# Mutational analysis of a nanobody against a Marinomonas Hpt domain

The target is an Hpt domain protein from Marinomonas: MIDKAYLDSLTELLGKSTVDQIRLEYVQDSTNKLNQLMSAWGNRDFEELQQLSHSLKSASLNMAAKQFAQQCEIIEKSAKKEDETPIQTVIESLSDLHRETLMALSGYFSMLK

The starting binder is a nanobody (VHH): EVQLVESGGGLVQPGGSLRLSCAASGFSPDSYYAIHWVRRAPGKGEELVARILDDGDTTYYADSVKGRFTISADISKNTAYLQMNSLRVEDTAVYYCARLDVGGPDDDSAEPFIHWGQGTLVTVSS

The site is almost entirely helical. It combines hydrophobic target residues, including Tyr6, Leu10, Leu13 and Leu61, with polar ones such as Glu25, Lys33, Ser58, Asn62 and Glu73. Numbering runs sequentially along each chain and follows no antibody scheme.

All structures and binding effects described here are computed, not measured. Each variant is compared with its parent, the best design up to that point.

## 1. Binder positions 58 and 59

With tyrosine in place of Thr58 and arginine in place of Thr59, the variant scores below the parent. Tyr58 reaches target Asp29 and Ala59 but gives up threonine's hydrogen bond to Lys33, while position 59 stays peripheral. Hydrogen bonds lost elsewhere may also outweigh a new salt bridge from binder Asp57 to target Lys33.

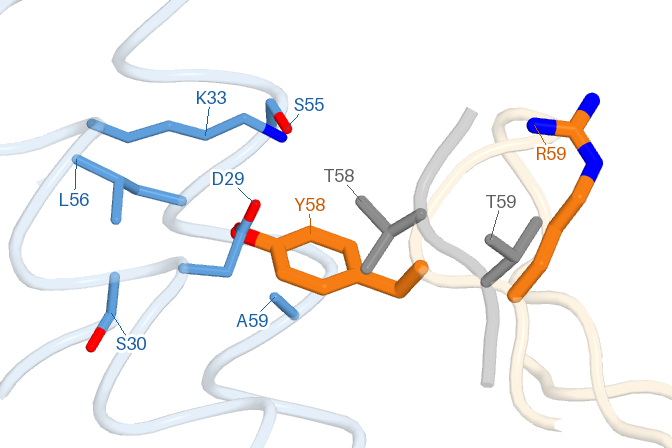
Tyrosine and arginine in place of Thr58 and Thr59 (old side chains gray, new orange), near target Asp29, Lys33 and Ala59 (blue). These views use one predicted model apiece and draw its polar contacts as dashes; the description keeps to bonds found in a majority of the models.

## 2. Binder positions 53 and 100

Phenylalanine in place of both Leu53 and Leu100 is predicted to weaken binding greatly. In the parent, Leu53 rests on target Ala59 and Asn62, and Leu100 on target Tyr6 and Leu10. The rings may be too bulky, but the variant cannot be placed reliably.

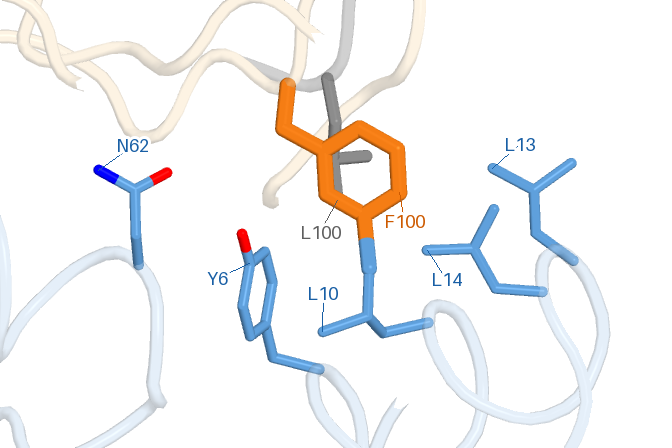
Phenylalanine in place of Leu100, near target Tyr6 and Leu10.

## 3. Binder positions 53 and 100

Glutamate in place of Leu53, with phenylalanine in place of Leu100, scores far below the parent. Glu53 keeps target Ala59 but loses Asn62, and Phe100 shifts from target Tyr6 toward Leu13. Either burying a charge or disturbing the hydrophobic fit could be responsible.

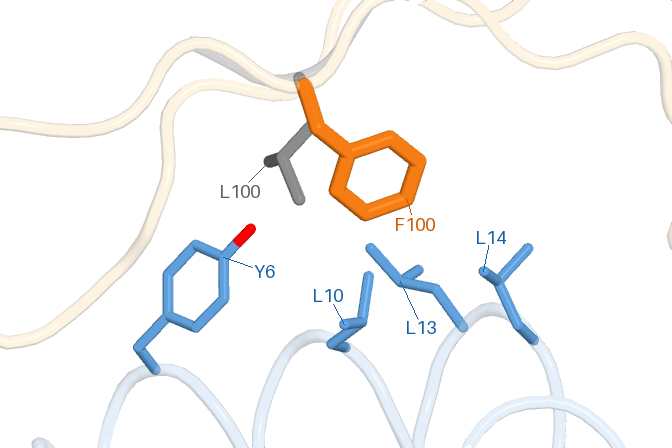
Phenylalanine in place of Leu100, with target Tyr6, Leu10 and Leu13.

## 4. Binder positions 51 and 105

Tryptophan in place of Arg51 and alanine in place of Pro105 sharply weaken predicted binding. The parent's Arg51 lies against target Ile22 and bonds to the Asn62 backbone, while its Pro105 meets target Lys57, Leu61, Gln70 and Glu73. Either set of contacts may suffer, though no dependable model of the complex emerges.

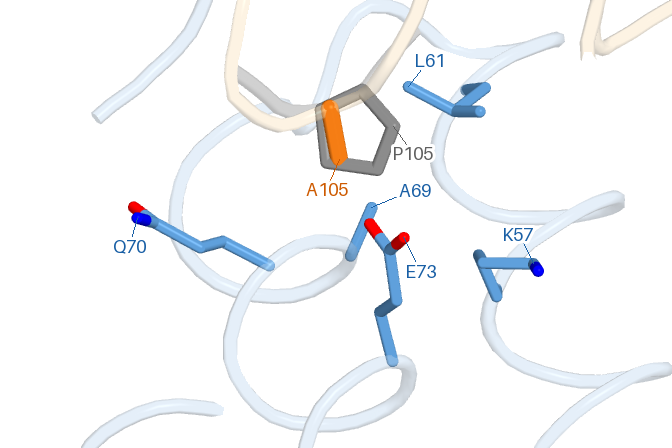
Alanine in place of Pro105, near target Leu61, Gln70 and Glu73.

## 5. Binder positions 51 and 106

The variant with glutamate in place of Arg51 and proline in place of Asp106 scores far below the parent. Its orientation on the target is uncertain. Glutamate cannot donate arginine's hydrogen bond to the target Asn62 backbone, and proline may distort CDR3.

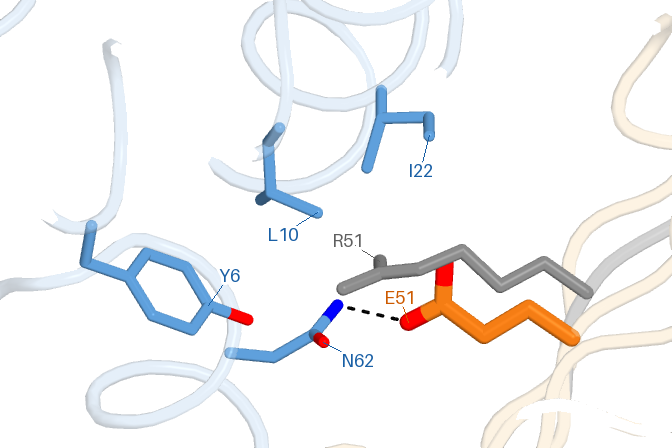
Glutamate in place of Arg51, near target Ile22 and Asn62.

## 6. Binder positions 106 and 110

Serine in place of both Asp106 and Ala110 is predicted to strengthen binding. Asp106 sits close to target Glu73, so a neutral residue plausibly relieves repulsion between negative charges. Ser106 only grazes target Gln70 and Glu73, and binder Ser110 has no persistent partner here. Both mutations are carried forward.

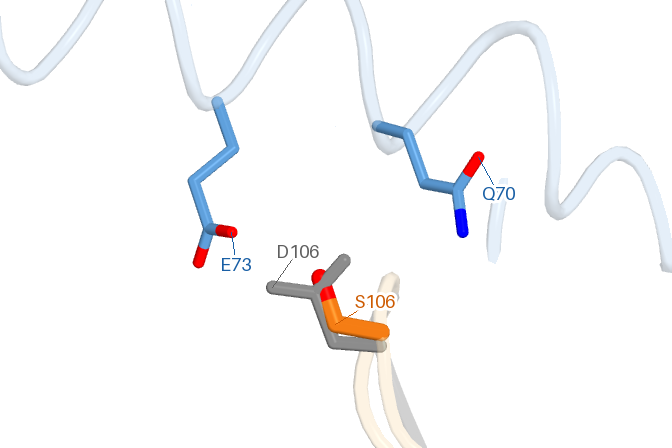
Serine in place of Asp106, beside target Gln70 and Glu73.

## 7. Binder positions 54 and 100

Histidine in place of Asp54, with tyrosine in place of Leu100, scores far below the parent. The mutations replace a hydrogen-bond partner of target Ser58 and put a ring where leucine meets target Tyr6 and Leu10. Without a reliable structure, the cause remains open.

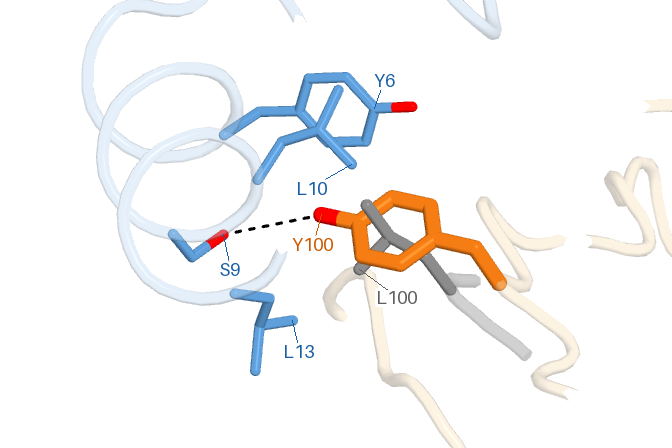
Tyrosine in place of Leu100, near target Tyr6, Ser9 and Leu10.

## 8. Binder positions 102 and 113

With proline in place of Val102 and threonine in place of Phe113, the variant scores above the parent. Proline, like valine, lies against target Tyr6 and Leu61, and neither residue at 113 engages the target steadily. These contacts explain little, although proline may stiffen CDR3, and binder Tyr32 regains a hydrogen bond to target Lys57. Both mutations are kept.

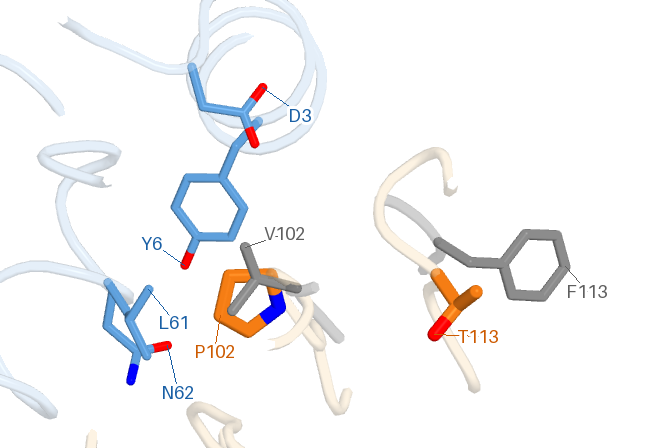
Proline and threonine in place of Val102 and Phe113, with target Tyr6 and Leu61.

## 9. Binder positions 51 and 100

Leucine in place of Arg51 and valine in place of Leu100 are predicted to weaken binding substantially. Leu51 forfeits hydrogen bonds to target Tyr6 and Asn62 and scarcely reaches Ile22. Val100 only brushes target Tyr6, whereas leucine covers Tyr6, Ser9 and Leu10. Both replacements appear too short.

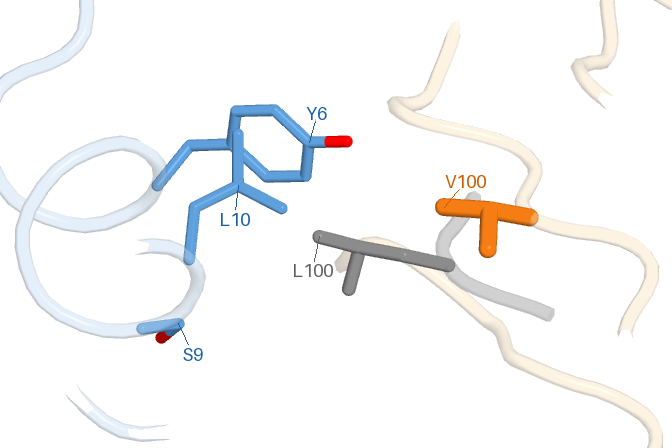
Valine in place of Leu100, near target Tyr6, Ser9 and Leu10.

## 10. Binder positions 104 and 105

Glutamate in place of Gly104, with tyrosine in place of Pro105, scores far below the parent. The new residues form hydrogen bonds to target Lys66 and Glu73, respectively, but proline's contact with target Ala69 and backbone bond to Gln70 disappear. The glycine and proline may support a turn that their replacements cannot.

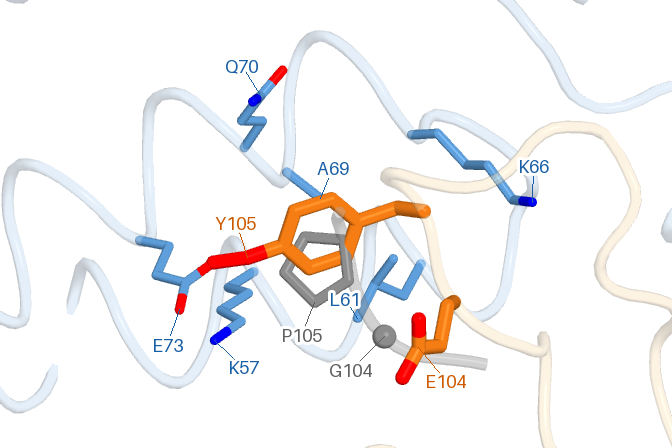
Glutamate and tyrosine in place of Gly104 and Pro105, near target Lys66, Gln70 and Glu73.

## 11. Binder positions 54 and 108

Asparagine in place of Asp54 and serine in place of Asp108 greatly weaken predicted binding. Asn54 retains the hydrogen bond to target Ser58 but loses the one to Asn62, perhaps because an amide offers fewer acceptors than a carboxylate. Position 108 has no stable contact either way, though an indirect effect is possible.

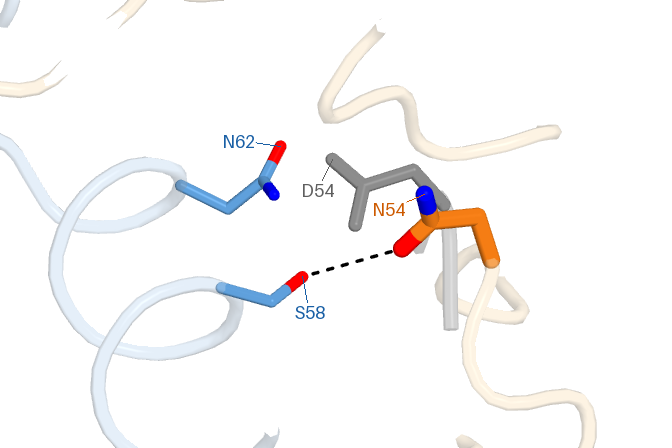
Asparagine in place of Asp54, beside target Ser58 and Asn62.

## 12. Binder positions 32 and 112

The variant with phenylalanine in place of Tyr32 and valine in place of Pro112 scores below the parent. Lacking the hydroxyl, Phe32 loses the hydrogen bond to target Lys57, along with packing against Lys57 and Leu61. Val112 keeps target Tyr6 and trades Ala5 for Ser9, possibly loosening CDR3.

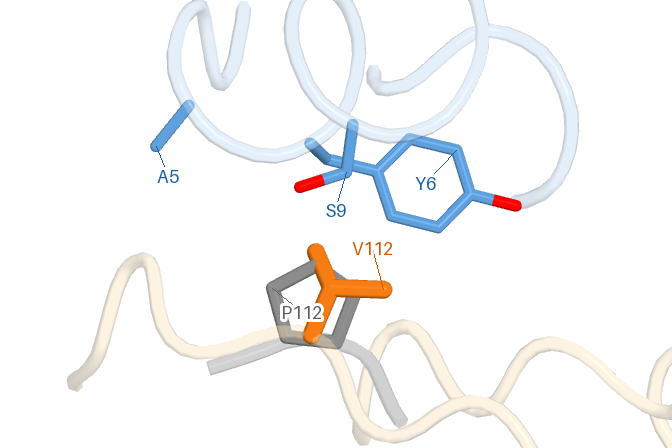
Valine in place of Pro112, near target Ala5, Tyr6 and Ser9.

## 13. Binder positions 105 and 108

Tyrosine in place of Pro105 and glutamate in place of Asp108 are predicted to weaken binding severely. Tyr105 makes broad contact and bonds to target Glu73, yet again loses Ala69 and the backbone bond to Gln70. Position 108 remains unengaged. The recurrence suggests that proline's shape matters, although neither variant isolates it.

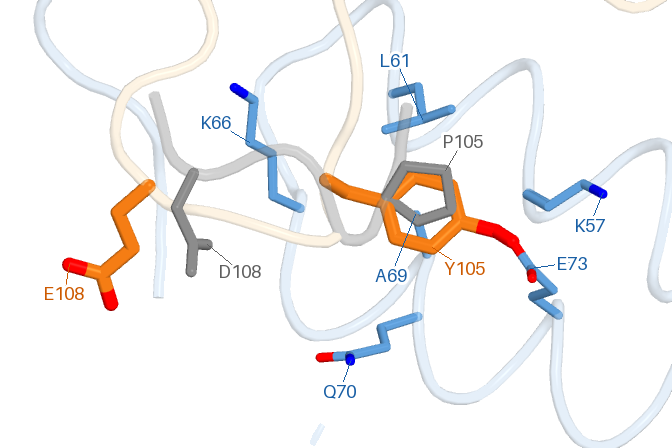
Tyrosine and glutamate in place of Pro105 and Asp108, with target Ala69, Gln70 and Glu73.

## 14. Binder positions 32 and 101

Proline in place of Tyr32, with glutamate in place of Asp101, scores above the parent. Pro32 keeps target Leu61 but releases Lys57, and Glu101 loses a marginal contact with target Tyr6. The benefit may arise indirectly in CDR2, where binder Asp55 gains a salt bridge to target Lys33 and a hydrogen bond to target Ser55. Both mutations join the parent.

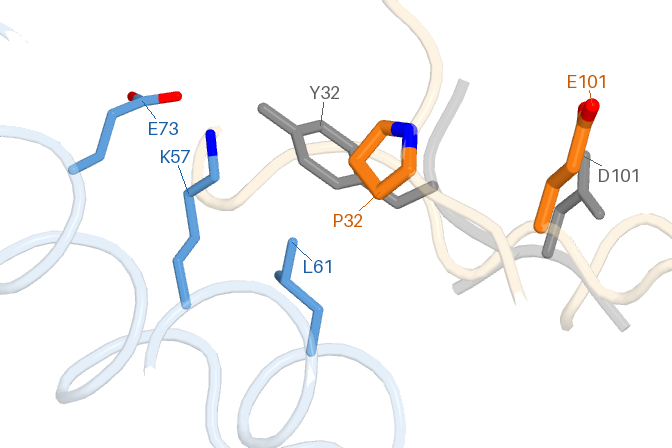
Proline and glutamate in place of Tyr32 and Asp101, with target Lys57 and Leu61.

## 15. Binder positions 34 and 102

Glycine in place of Ala34 and phenylalanine in place of Pro102 leave predicted binding essentially unchanged. Glycine sheds only a faint contact with target Asn62. Phe102 lies against target Leu61 and Asn62 and makes a backbone hydrogen bond to Tyr6, perhaps an even exchange for proline's fit. The parent is retained.

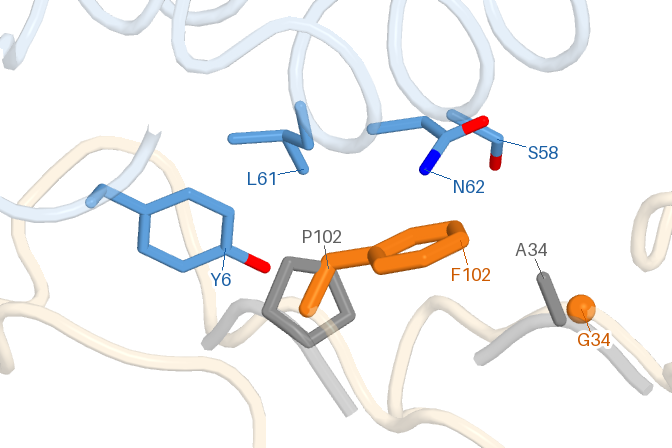
Glycine and phenylalanine in place of Ala34 and Pro102, near target Tyr6, Leu61 and Asn62.

## 16. Binder positions 102 and 109

With tyrosine in place of Pro102 and aspartate in place of Ser109, the variant scores far below the parent. Tyr102 preserves proline's contacts and adds a hydrogen bond to target Asn62, while Asp109 loses a backbone bond to target Lys66. The tolerance of phenylalanine at 102 points toward Asp109, but tyrosine's hydroxyl could also contribute.

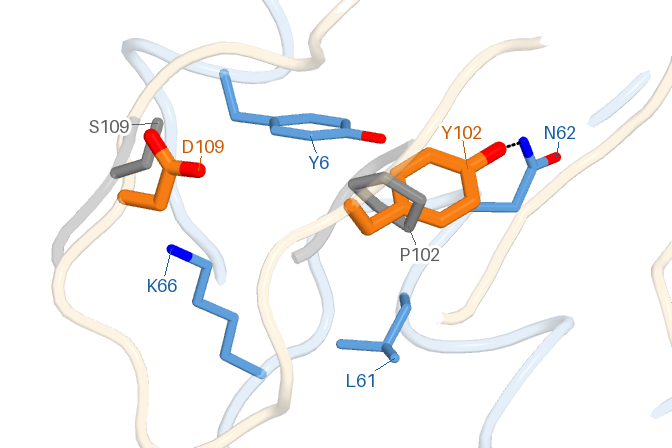
Tyrosine and aspartate in place of Pro102 and Ser109, near target Tyr6, Asn62 and Lys66.

## 17. Binder positions 103 and 114

Isoleucine in place of Gly103 and methionine in place of Ile114 sharply weaken predicted binding. Ile103 reaches target Lys66, but Met114 largely withdraws from target Leu13. Binder Ser110 also loses its backbone pairing with target Tyr6, suggesting that CDR3 shifts.

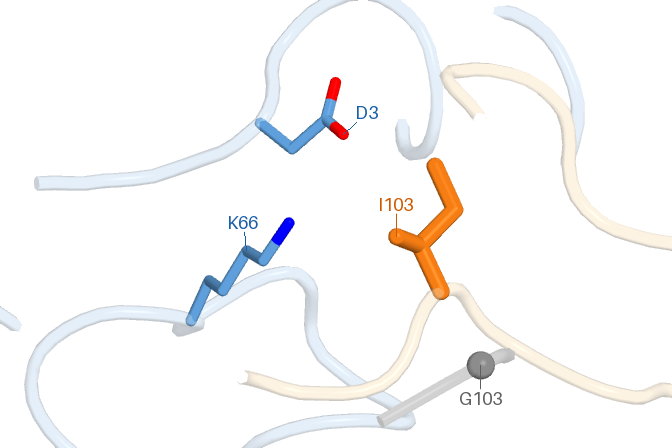
Isoleucine in place of Gly103, near target Asp3 and Lys66.

## The resulting design and the target's preferences

The best design, variant 14, scores far above the start and has a confidently predicted interface. It carries the mutations to Pro32, Glu101, Pro102, Ser106, Ser110 and Thr113.

Its sequence is: EVQLVESGGGLVQPGGSLRLSCAASGFSPDSPYAIHWVRRAPGKGEELVARILDDGDTTYYADSVKGRFTISADISKNTAYLQMNSLRVEDTAVYYCARLEPGGPSDDSSEPTIHWGQGTLVTVSS

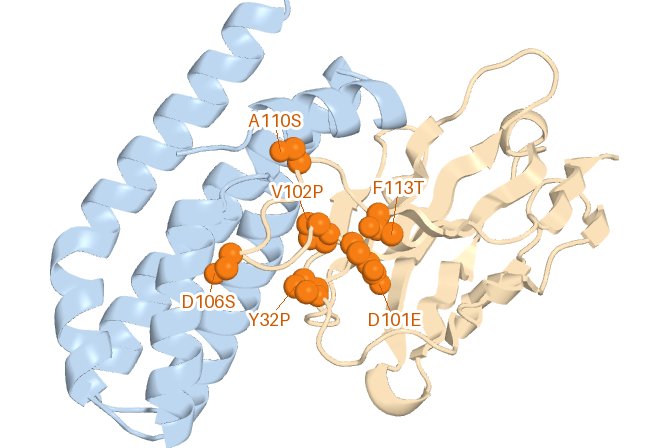
The final complex, with the target pale blue, the binder pale orange and mutated side chains as orange spheres.

The predictions favor compact hydrophobic side chains on the target's nonpolar surface. Binder Leu100 and Ile114 cover target Leu13, while prolines at 32, 102, 105 and 112 gather around target Tyr6 and Leu61. Alongside them, the aromatic binder Tyr60 spans target Thr18, Gln21, Ile22 and Glu25.

On the polar surface, they favor complementary partners: binder Asp54 for target His54 and Ser58, binder Asp55 and Thr58 for target Lys33, and the binder's Lys66 for target Glu25. A small neutral residue appears to suit binder position 106, near target Glu73, and binder Ser110 bonds to target Asp3 and Tyr6.

Because the mutations come in pairs, rules for single positions remain inferences. With that limit, the predictions favor keeping binder Arg51, Leu53, Asp54 and Ser109, and disfavor aromatic or shorter side chains at 100 and bulky replacements for Gly103, Gly104 or Pro105, even when these add contacts.